Researcher: The target is a MarR family regulatory protein from Pseudomonadota, with this sequence: MKSLRQLLRERHEWMEARIFEGAERKGYGGITPAMSRLYGQISREPIGLSELARQMGISRQAIHKMVGEGVQAGFLELVDSEEDRRIKLVRFSLEGLRMADAARQEMESIEQELAERIGGEDLEELRRILAKAWY

The starting design is an 80-residue minibinder: VNIESLLDWIESSDSKIDVQVRWEAEKLLFETQEIQDKIEAAGGGDEALEERLEEALSNAISFMIKNGYDEDEVLAALFA

Co-folded model of the target and the binder:
Amino acid sequence: MKSLRQLLRERHEWMEARIFEGAERKGYGGITPAMSRLYGQISREPIGLSELARQMGISRQAIHKMVGEGVQAGFLELVDSEEDRRIKLVRFSLEGLRMADAARQEMESIEQELAERIGGEDLEELRRILAKAWY
Amino acid sequence: VNIESLLDWIESSDSKIDVQVRWEAEKLLFETQEIQDKIEAAGGGDEALEERLEEALSNAISFMIKNGYDEDEVLAALFA
Repeated sequence: MKSLRQLLRERHEWMEARIFEGAERKGYGGITPAMSRLYGQISREPIGLSELARQMGISRQAIHKMVGEGVQAGFLELVDSEEDRRIKLVRFSLEGLRMADAARQEMESIEQELAERIGGEDLEELRRILAKAWY
Repeated sequence: VNIESLLDWIESSDSKIDVQVRWEAEKLLFETQEIQDKIEAAGGGDEALEERLEEALSNAISFMIKNGYDEDEVLAALFA
């Protein structure tokens, strides 16, 4: 019998592979796993560079380089905070929003498939259990 | 020469400099810091790396001044 850790790793990897395959079909191929994790931390609201670095657990220099790559790729843009011009904010560009929406649609498709395979009630219970505090 | 002090000064200033210029200045200074870290890790004495450091630092400062940063403030932060 597989451990919980092994089960979670396998399901995560399967979903990740499906999302990358979908991105390639929609013209967003070449997005690395690291950049995918960065984009996944960005919501519709602009986020401060320091906060983004803390959420990802990486250095000031590392987040600066990654965000720069996203800007160069045309998915991210930099803006000043109106409240404090020292704060650099990051948000999706219009094309970045399209990319993020494509990824969201693929995840929704994966979850619909899962609901058909394992049952919608079981899927929602799994989500609820995973969202609990583990300590 | 204290590149981290200059980076901190850029981050802490209420600057009217455009965000793209500030971003590029930071990029150039992070790249310069990388060279300085390599020199330190190697224990010094690599003439080619030291020449690269001087060139990178000069380029970063020149870019900043050309794009609206005040030279006296930049140098004060760099030599703080």

How does it sit on the target?

Modeller: The structures and the changes in binding are all computed, not measured. The binder's second helix supplies most of the interface. Its W23 nestles among target L49, H64, V67, G68, L78 and K88, flanked by its V19 and F30. Binder R22 and E26 form salt bridges with target D80 and K88 respectively, while D8, on the first helix, pairs with target R60.

Researcher: How would you rate D8N as a mutation to this binder?

Modeller: Neutral, most likely, by the prediction. The salt bridge to target R60 becomes a hydrogen bond from the uncharged asparagine, which suggests that a polar contact is enough here. The starting design remains the baseline.

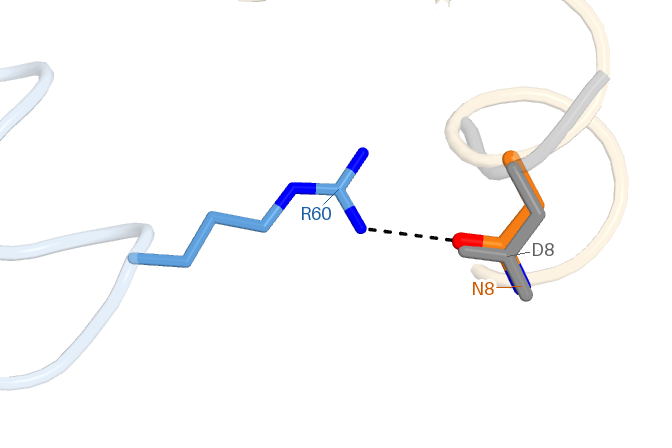
D8N beside target R60, with the old side chain in gray, the new one in orange and the target's residues in blue. Each close-up shows one of several predicted models, with close polar atoms joined by dashes; the description keeps to bonds found in a majority of the models.

Researcher: In what direction, if any, would R22S+E26K move binding?

Modeller: Downward, in the prediction. Binder R22 pairs with target D80 and hydrogen bonds to the backbone of target R85, while E26 engages target H64 and K88. The variant cannot be placed reliably, but serine is probably too short to reach, and lysine would bring like charge toward K88. Either could be responsible, and neither is kept.

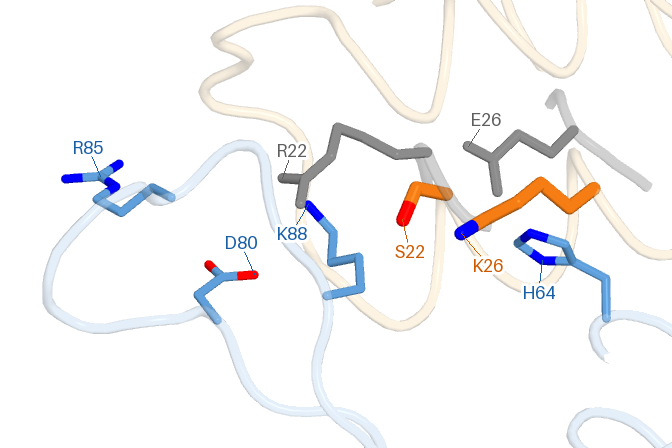
R22S+E26K with target H64, D80, R85 and K88.

Researcher: Following W23F, how does the binder compare with the baseline?

Modeller: It is predicted to bind better. Phenylalanine touches the same target residues as tryptophan and keeps the backbone hydrogen bond to target H64. Nearby, binder V19 gains contact with target V79 and binder Q20 with target L78, although binder D18 comes near the like charge of target D80. The smaller ring may let the helix settle more snugly against this largely hydrophobic patch. W23F enters the baseline.

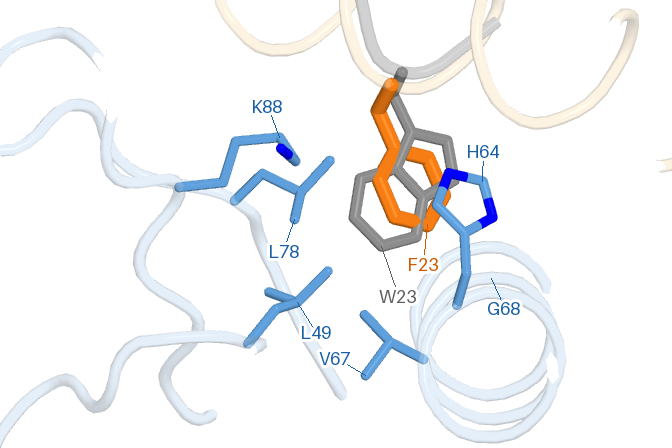
W23F among target L49, H64, V67, G68, L78 and K88.

Researcher: Does the K27L variant retain less affinity than that new baseline?

Modeller: Yes, it is predicted to retain less. Lysine, on the second helix, only grazes target H64. Leucine rests against it, but binder F23 loses its backbone hydrogen bond to that histidine. The added packing may disturb a more useful interaction, so K27 stays.

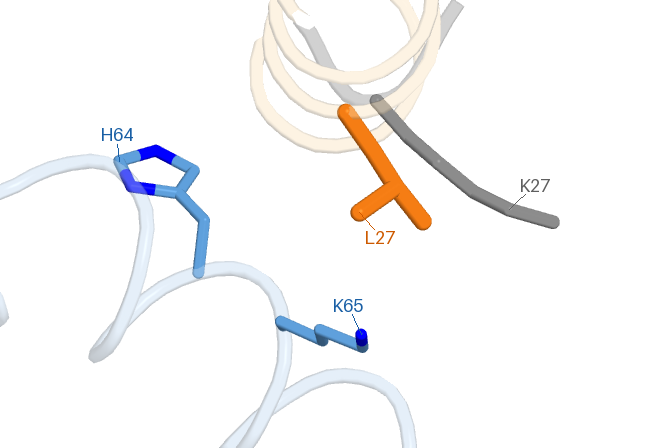
K27L with target H64 and K65.

Researcher: What outcome would you anticipate from F30T?

Modeller: A steep decline in predicted binding. The phenylalanine lies across target R60, Q61 and H64, and with threonine the model finds no dependable binding arrangement. A short, branched side chain probably cannot cover the same surface, and it is also less at home in a helix. F30 stays.

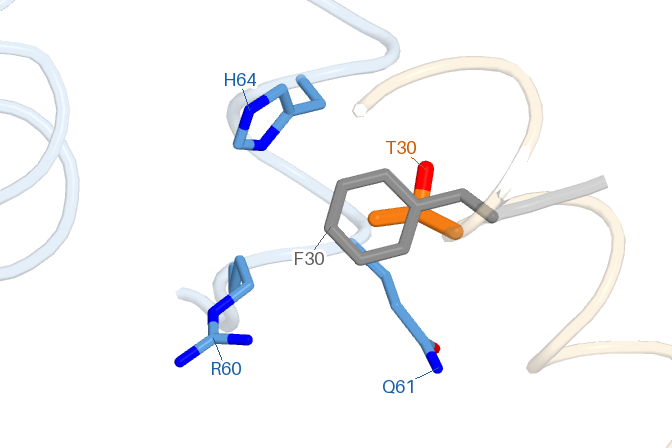
F30T with target R60, Q61 and H64.

Researcher: How does V19A+E26D rate?

Modeller: Very harmful, according to the prediction. Binder V19 fits against target L78, V79, D80 and K88, and E26 reaches target H64 and K88. The variant's placement is uncertain, but both side chains get shorter: alanine probably gives up packing, and aspartate keeps the charge with less reach. This round cannot separate the two effects, and both mutations are dropped.

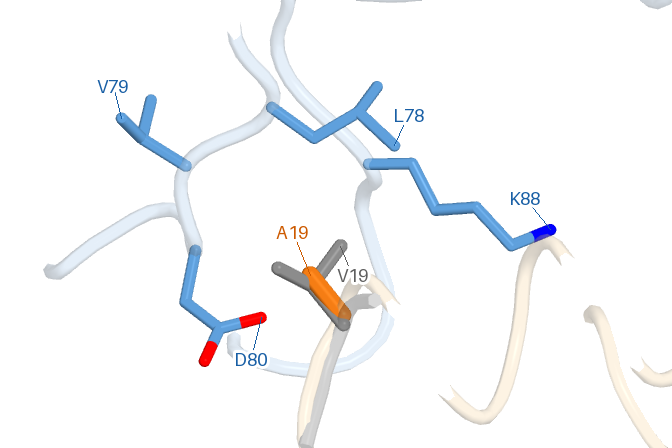
V19A with target L78, V79, D80 and K88.

Researcher: Which way would E26P move binding?

Modeller: Sharply downward, as modelled. Proline still touches target H64, but loses the hydrogen bond to it and the salt bridge to target K88. Binder F23 also loses its backbone bond to H64 and its contact with K88, and new contacts from binder R22 to K88 do not compensate. Proline lacks a backbone amide hydrogen, so it may distort the helix as well. E26 stays.

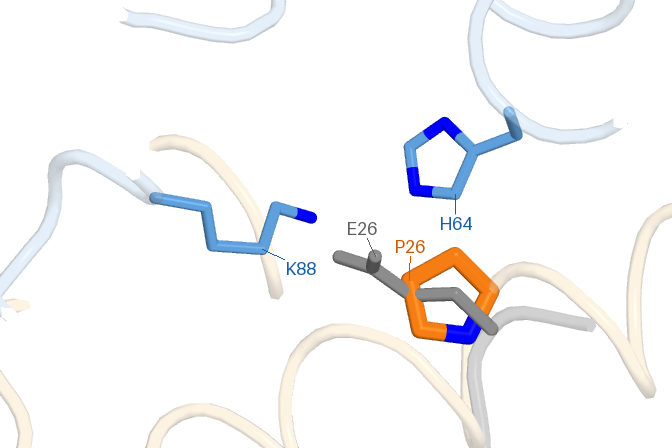
E26P with target H64 and K88.

Researcher: How does S13V+K38A compare with the baseline?

Modeller: It is expected to bind better. Binder position 13, in a loop, only brushes target R86 as either residue, and position 38, on the second helix, has no lasting contact before or after. Binder S15 even loses a backbone hydrogen bond to target R85. The contacts do not explain the gain, and neither mutation can be credited alone. Both are carried forward.

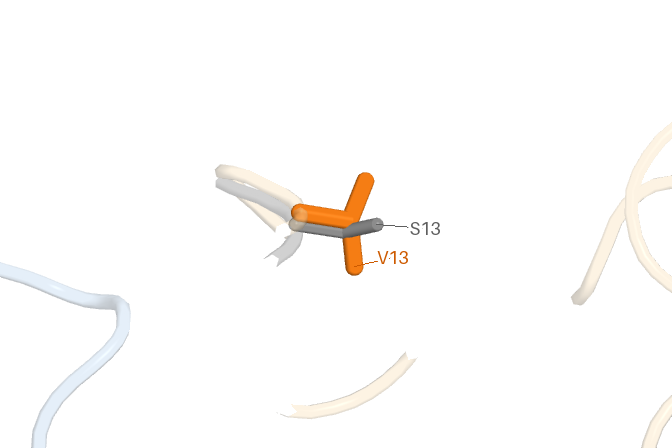
S13V, with no target residue near enough to draw.

Researcher: Does K16G leave the binder with less affinity?

Modeller: No, it is predicted to hold more. This loop lysine makes marginal contact with target R85, and glycine makes no steady contact. Removing a positive charge near an arginine may help, or glycine may let the loop turn more easily. K16G joins the baseline.

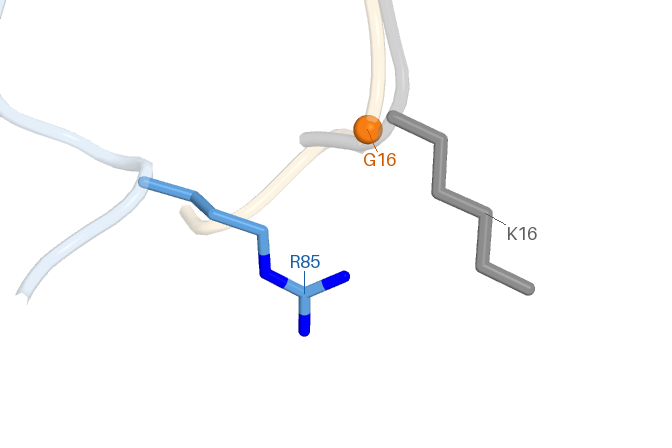
K16G beside target R85.

Researcher: What would you anticipate from S12Y+D14Y?

Modeller: A decline in computed binding. At the end of the first helix, position 12 goes from skimming target R86 to making a backbone hydrogen bond with it. In the loop, Y14 leans on target R85 and R86 but gives up the salt bridge that D14 makes with R85. Two bulky rings and one less negative charge may suit these arginines poorly, though the cause is not isolated. Neither is kept.

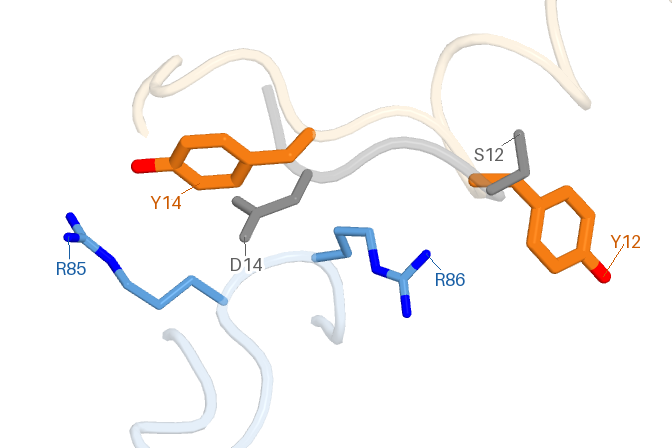
S12Y+D14Y with target R85 and R86.

Researcher: How would you rate S12A on its own?

Modeller: Neutral, most likely, in the model. Alanine also replaces serine's faint contact with a backbone hydrogen bond to target R86, so that bond appears to add little by itself. The baseline keeps S12.

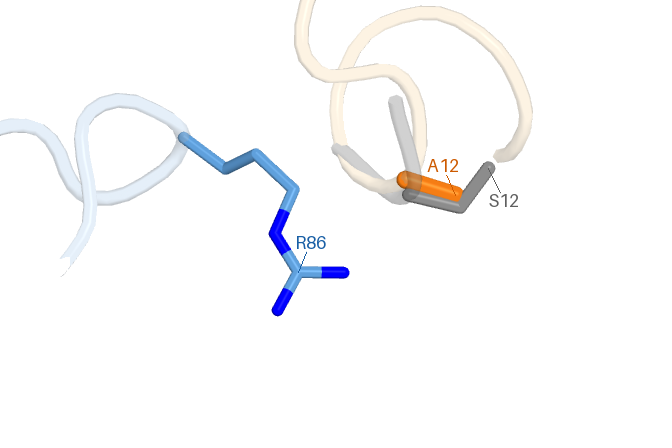
S12A beside target R86.

Researcher: Would V21I move binding in either direction?

Modeller: No, predicted binding stays put. Although position 21 is on the second helix, neither valine nor isoleucine makes a sustained contact with the target, so the extra carbon presumably has nothing there to engage. V21 remains.

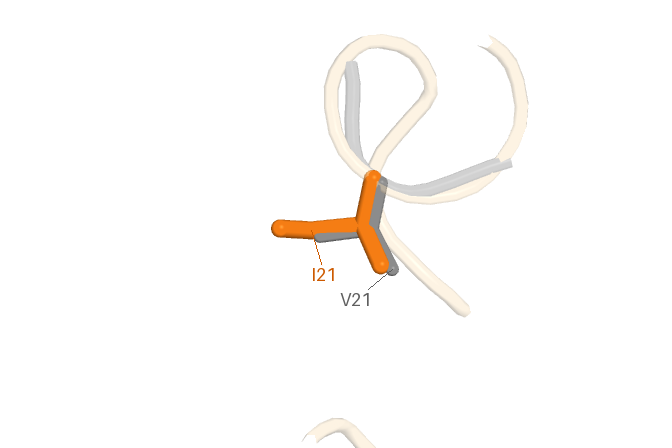
V21I, with no target residue close enough to show.

Researcher: Following E34S, how does the binder compare?

Modeller: It is predicted to bind comparably. Serine keeps the hydrogen bond from the second helix to target Q61, so a small polar group seems sufficient. Binder D14 loses its salt bridge to target R85 without evident cost, which cautions against blaming that bridge alone for the tyrosine round. The baseline is unchanged.

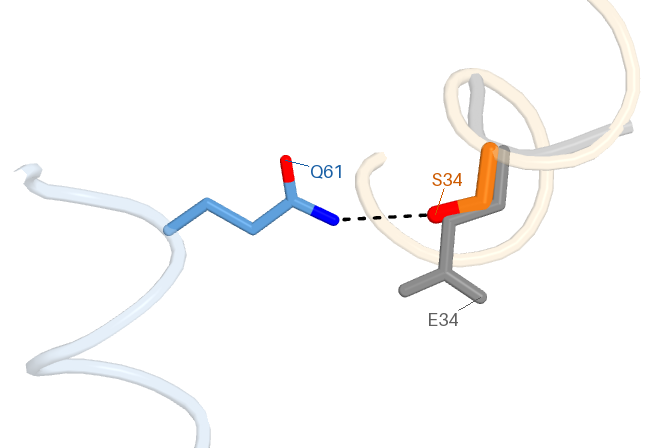
E34S beside target Q61.

Researcher: Does the Q20K variant retain less affinity?

Modeller: No, its computed affinity is about the same. In the current baseline, this second-helix glutamine only skims target L78, and lysine does likewise. The added charge gains no partner, and Q20 stays.

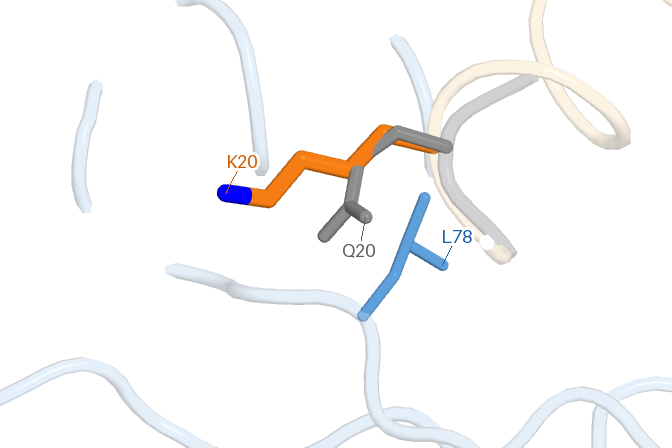
Q20K beside target L78.

Researcher: What outcome would you expect for Q33E?

Modeller: Essentially no change in predicted binding. Neither the amide nor the acid at this second-helix position holds a contact with the target, which probably explains the indifference to charge. It is not adopted.

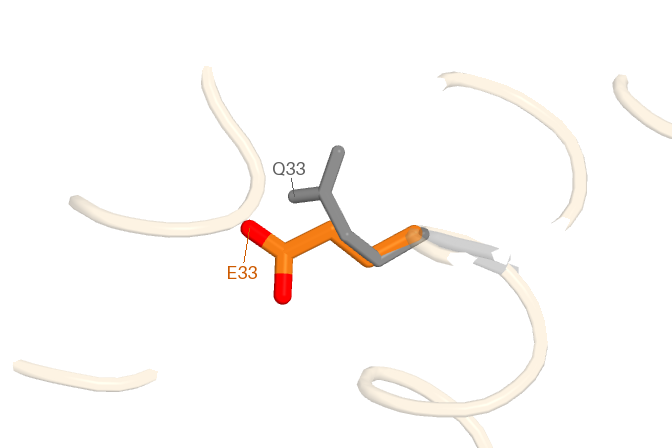
Q33E, with no target residue within drawing range.

Researcher: How does E4L rate?

Modeller: Most likely neutral, as computed. Binder E4, on the first helix, forms a salt bridge with target R60, which leucine hardly reaches. Binder D8 and E11 also pair with R60 in the baseline, so they may cover the loss. E4 is retained.

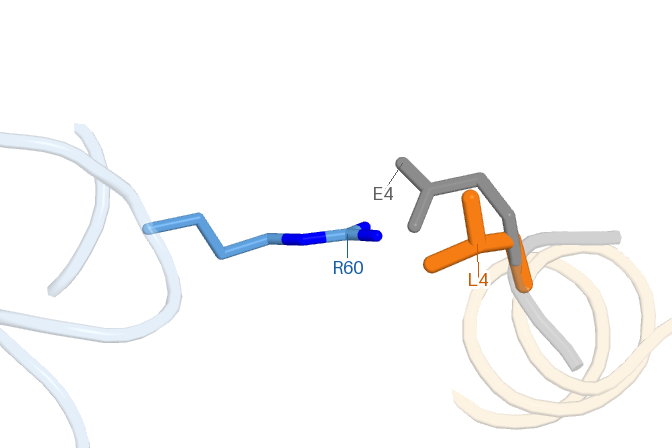
E4L beside target R60.

Researcher: In what direction, if any, would F30Y move binding?

Modeller: In neither; the prediction stays about level. Tyrosine still lies against target Q61 and H64, and exchanges packing against target R60 for a hydrogen bond to it. Set beside the threonine result, this suggests that a large ring matters and the hydroxyl is optional. F30 remains.

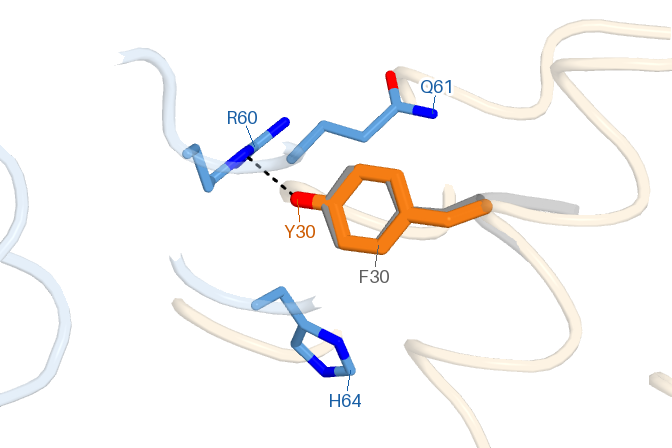
F30Y with target R60, Q61 and H64.

Researcher: Which design comes out best overall?

Modeller: The one carrying S13V+K16G+W23F+K38A. It is predicted to bind far better than the start, and its interface is modelled with confidence. Its sequence is: VNIESLLDWIESVDSGIDVQVRFEAEKLLFETQEIQDAIEAAGGGDEALEERLEEALSNAISFMIKNGYDEDEVLAALFA

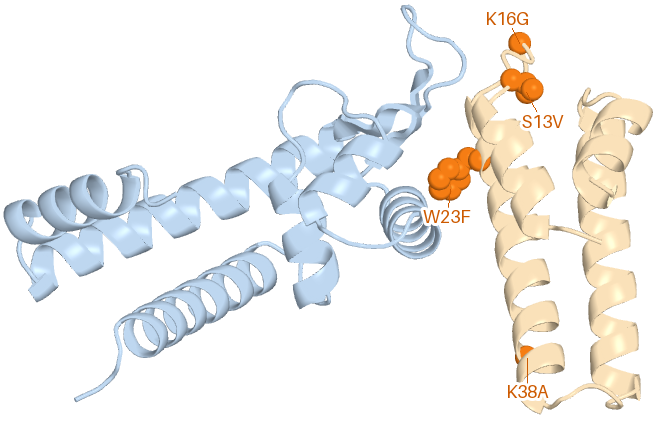
The final complex, with the target in pale blue, the binder in pale orange and the side chains that differ from the start as orange spheres.

Researcher: What does this target want from a binder?

Modeller: The predictions favor a helix with a hydrophobic stripe at binder positions 19, 23 and 30. Valine at 19 meets the target strand from L78 to D80. Phenylalanine is preferred to tryptophan at 23, in the patch around target L49, V67 and L78. Either phenylalanine or tyrosine serves at 30, against target Q61 and H64.

Beside that stripe, they favor long, charged side chains: binder R22 for target D80, and binder E26 for target H64 and K88. The evidence for V19 and R22 is less direct, since each changes only alongside E26. Acids on the first helix complement target R60, though E4 or D8 can be replaced singly. Glycine is preferred to lysine at binder position 16, and V13 with A38 helps as a pair for unclear reasons.

The predictions argue against proline at binder position 26, threonine at 30, leucine at 27 and paired tyrosines at 12 and 14. More broadly, they discourage cutting the central side chains down to short ones or reversing the charge that faces target K88.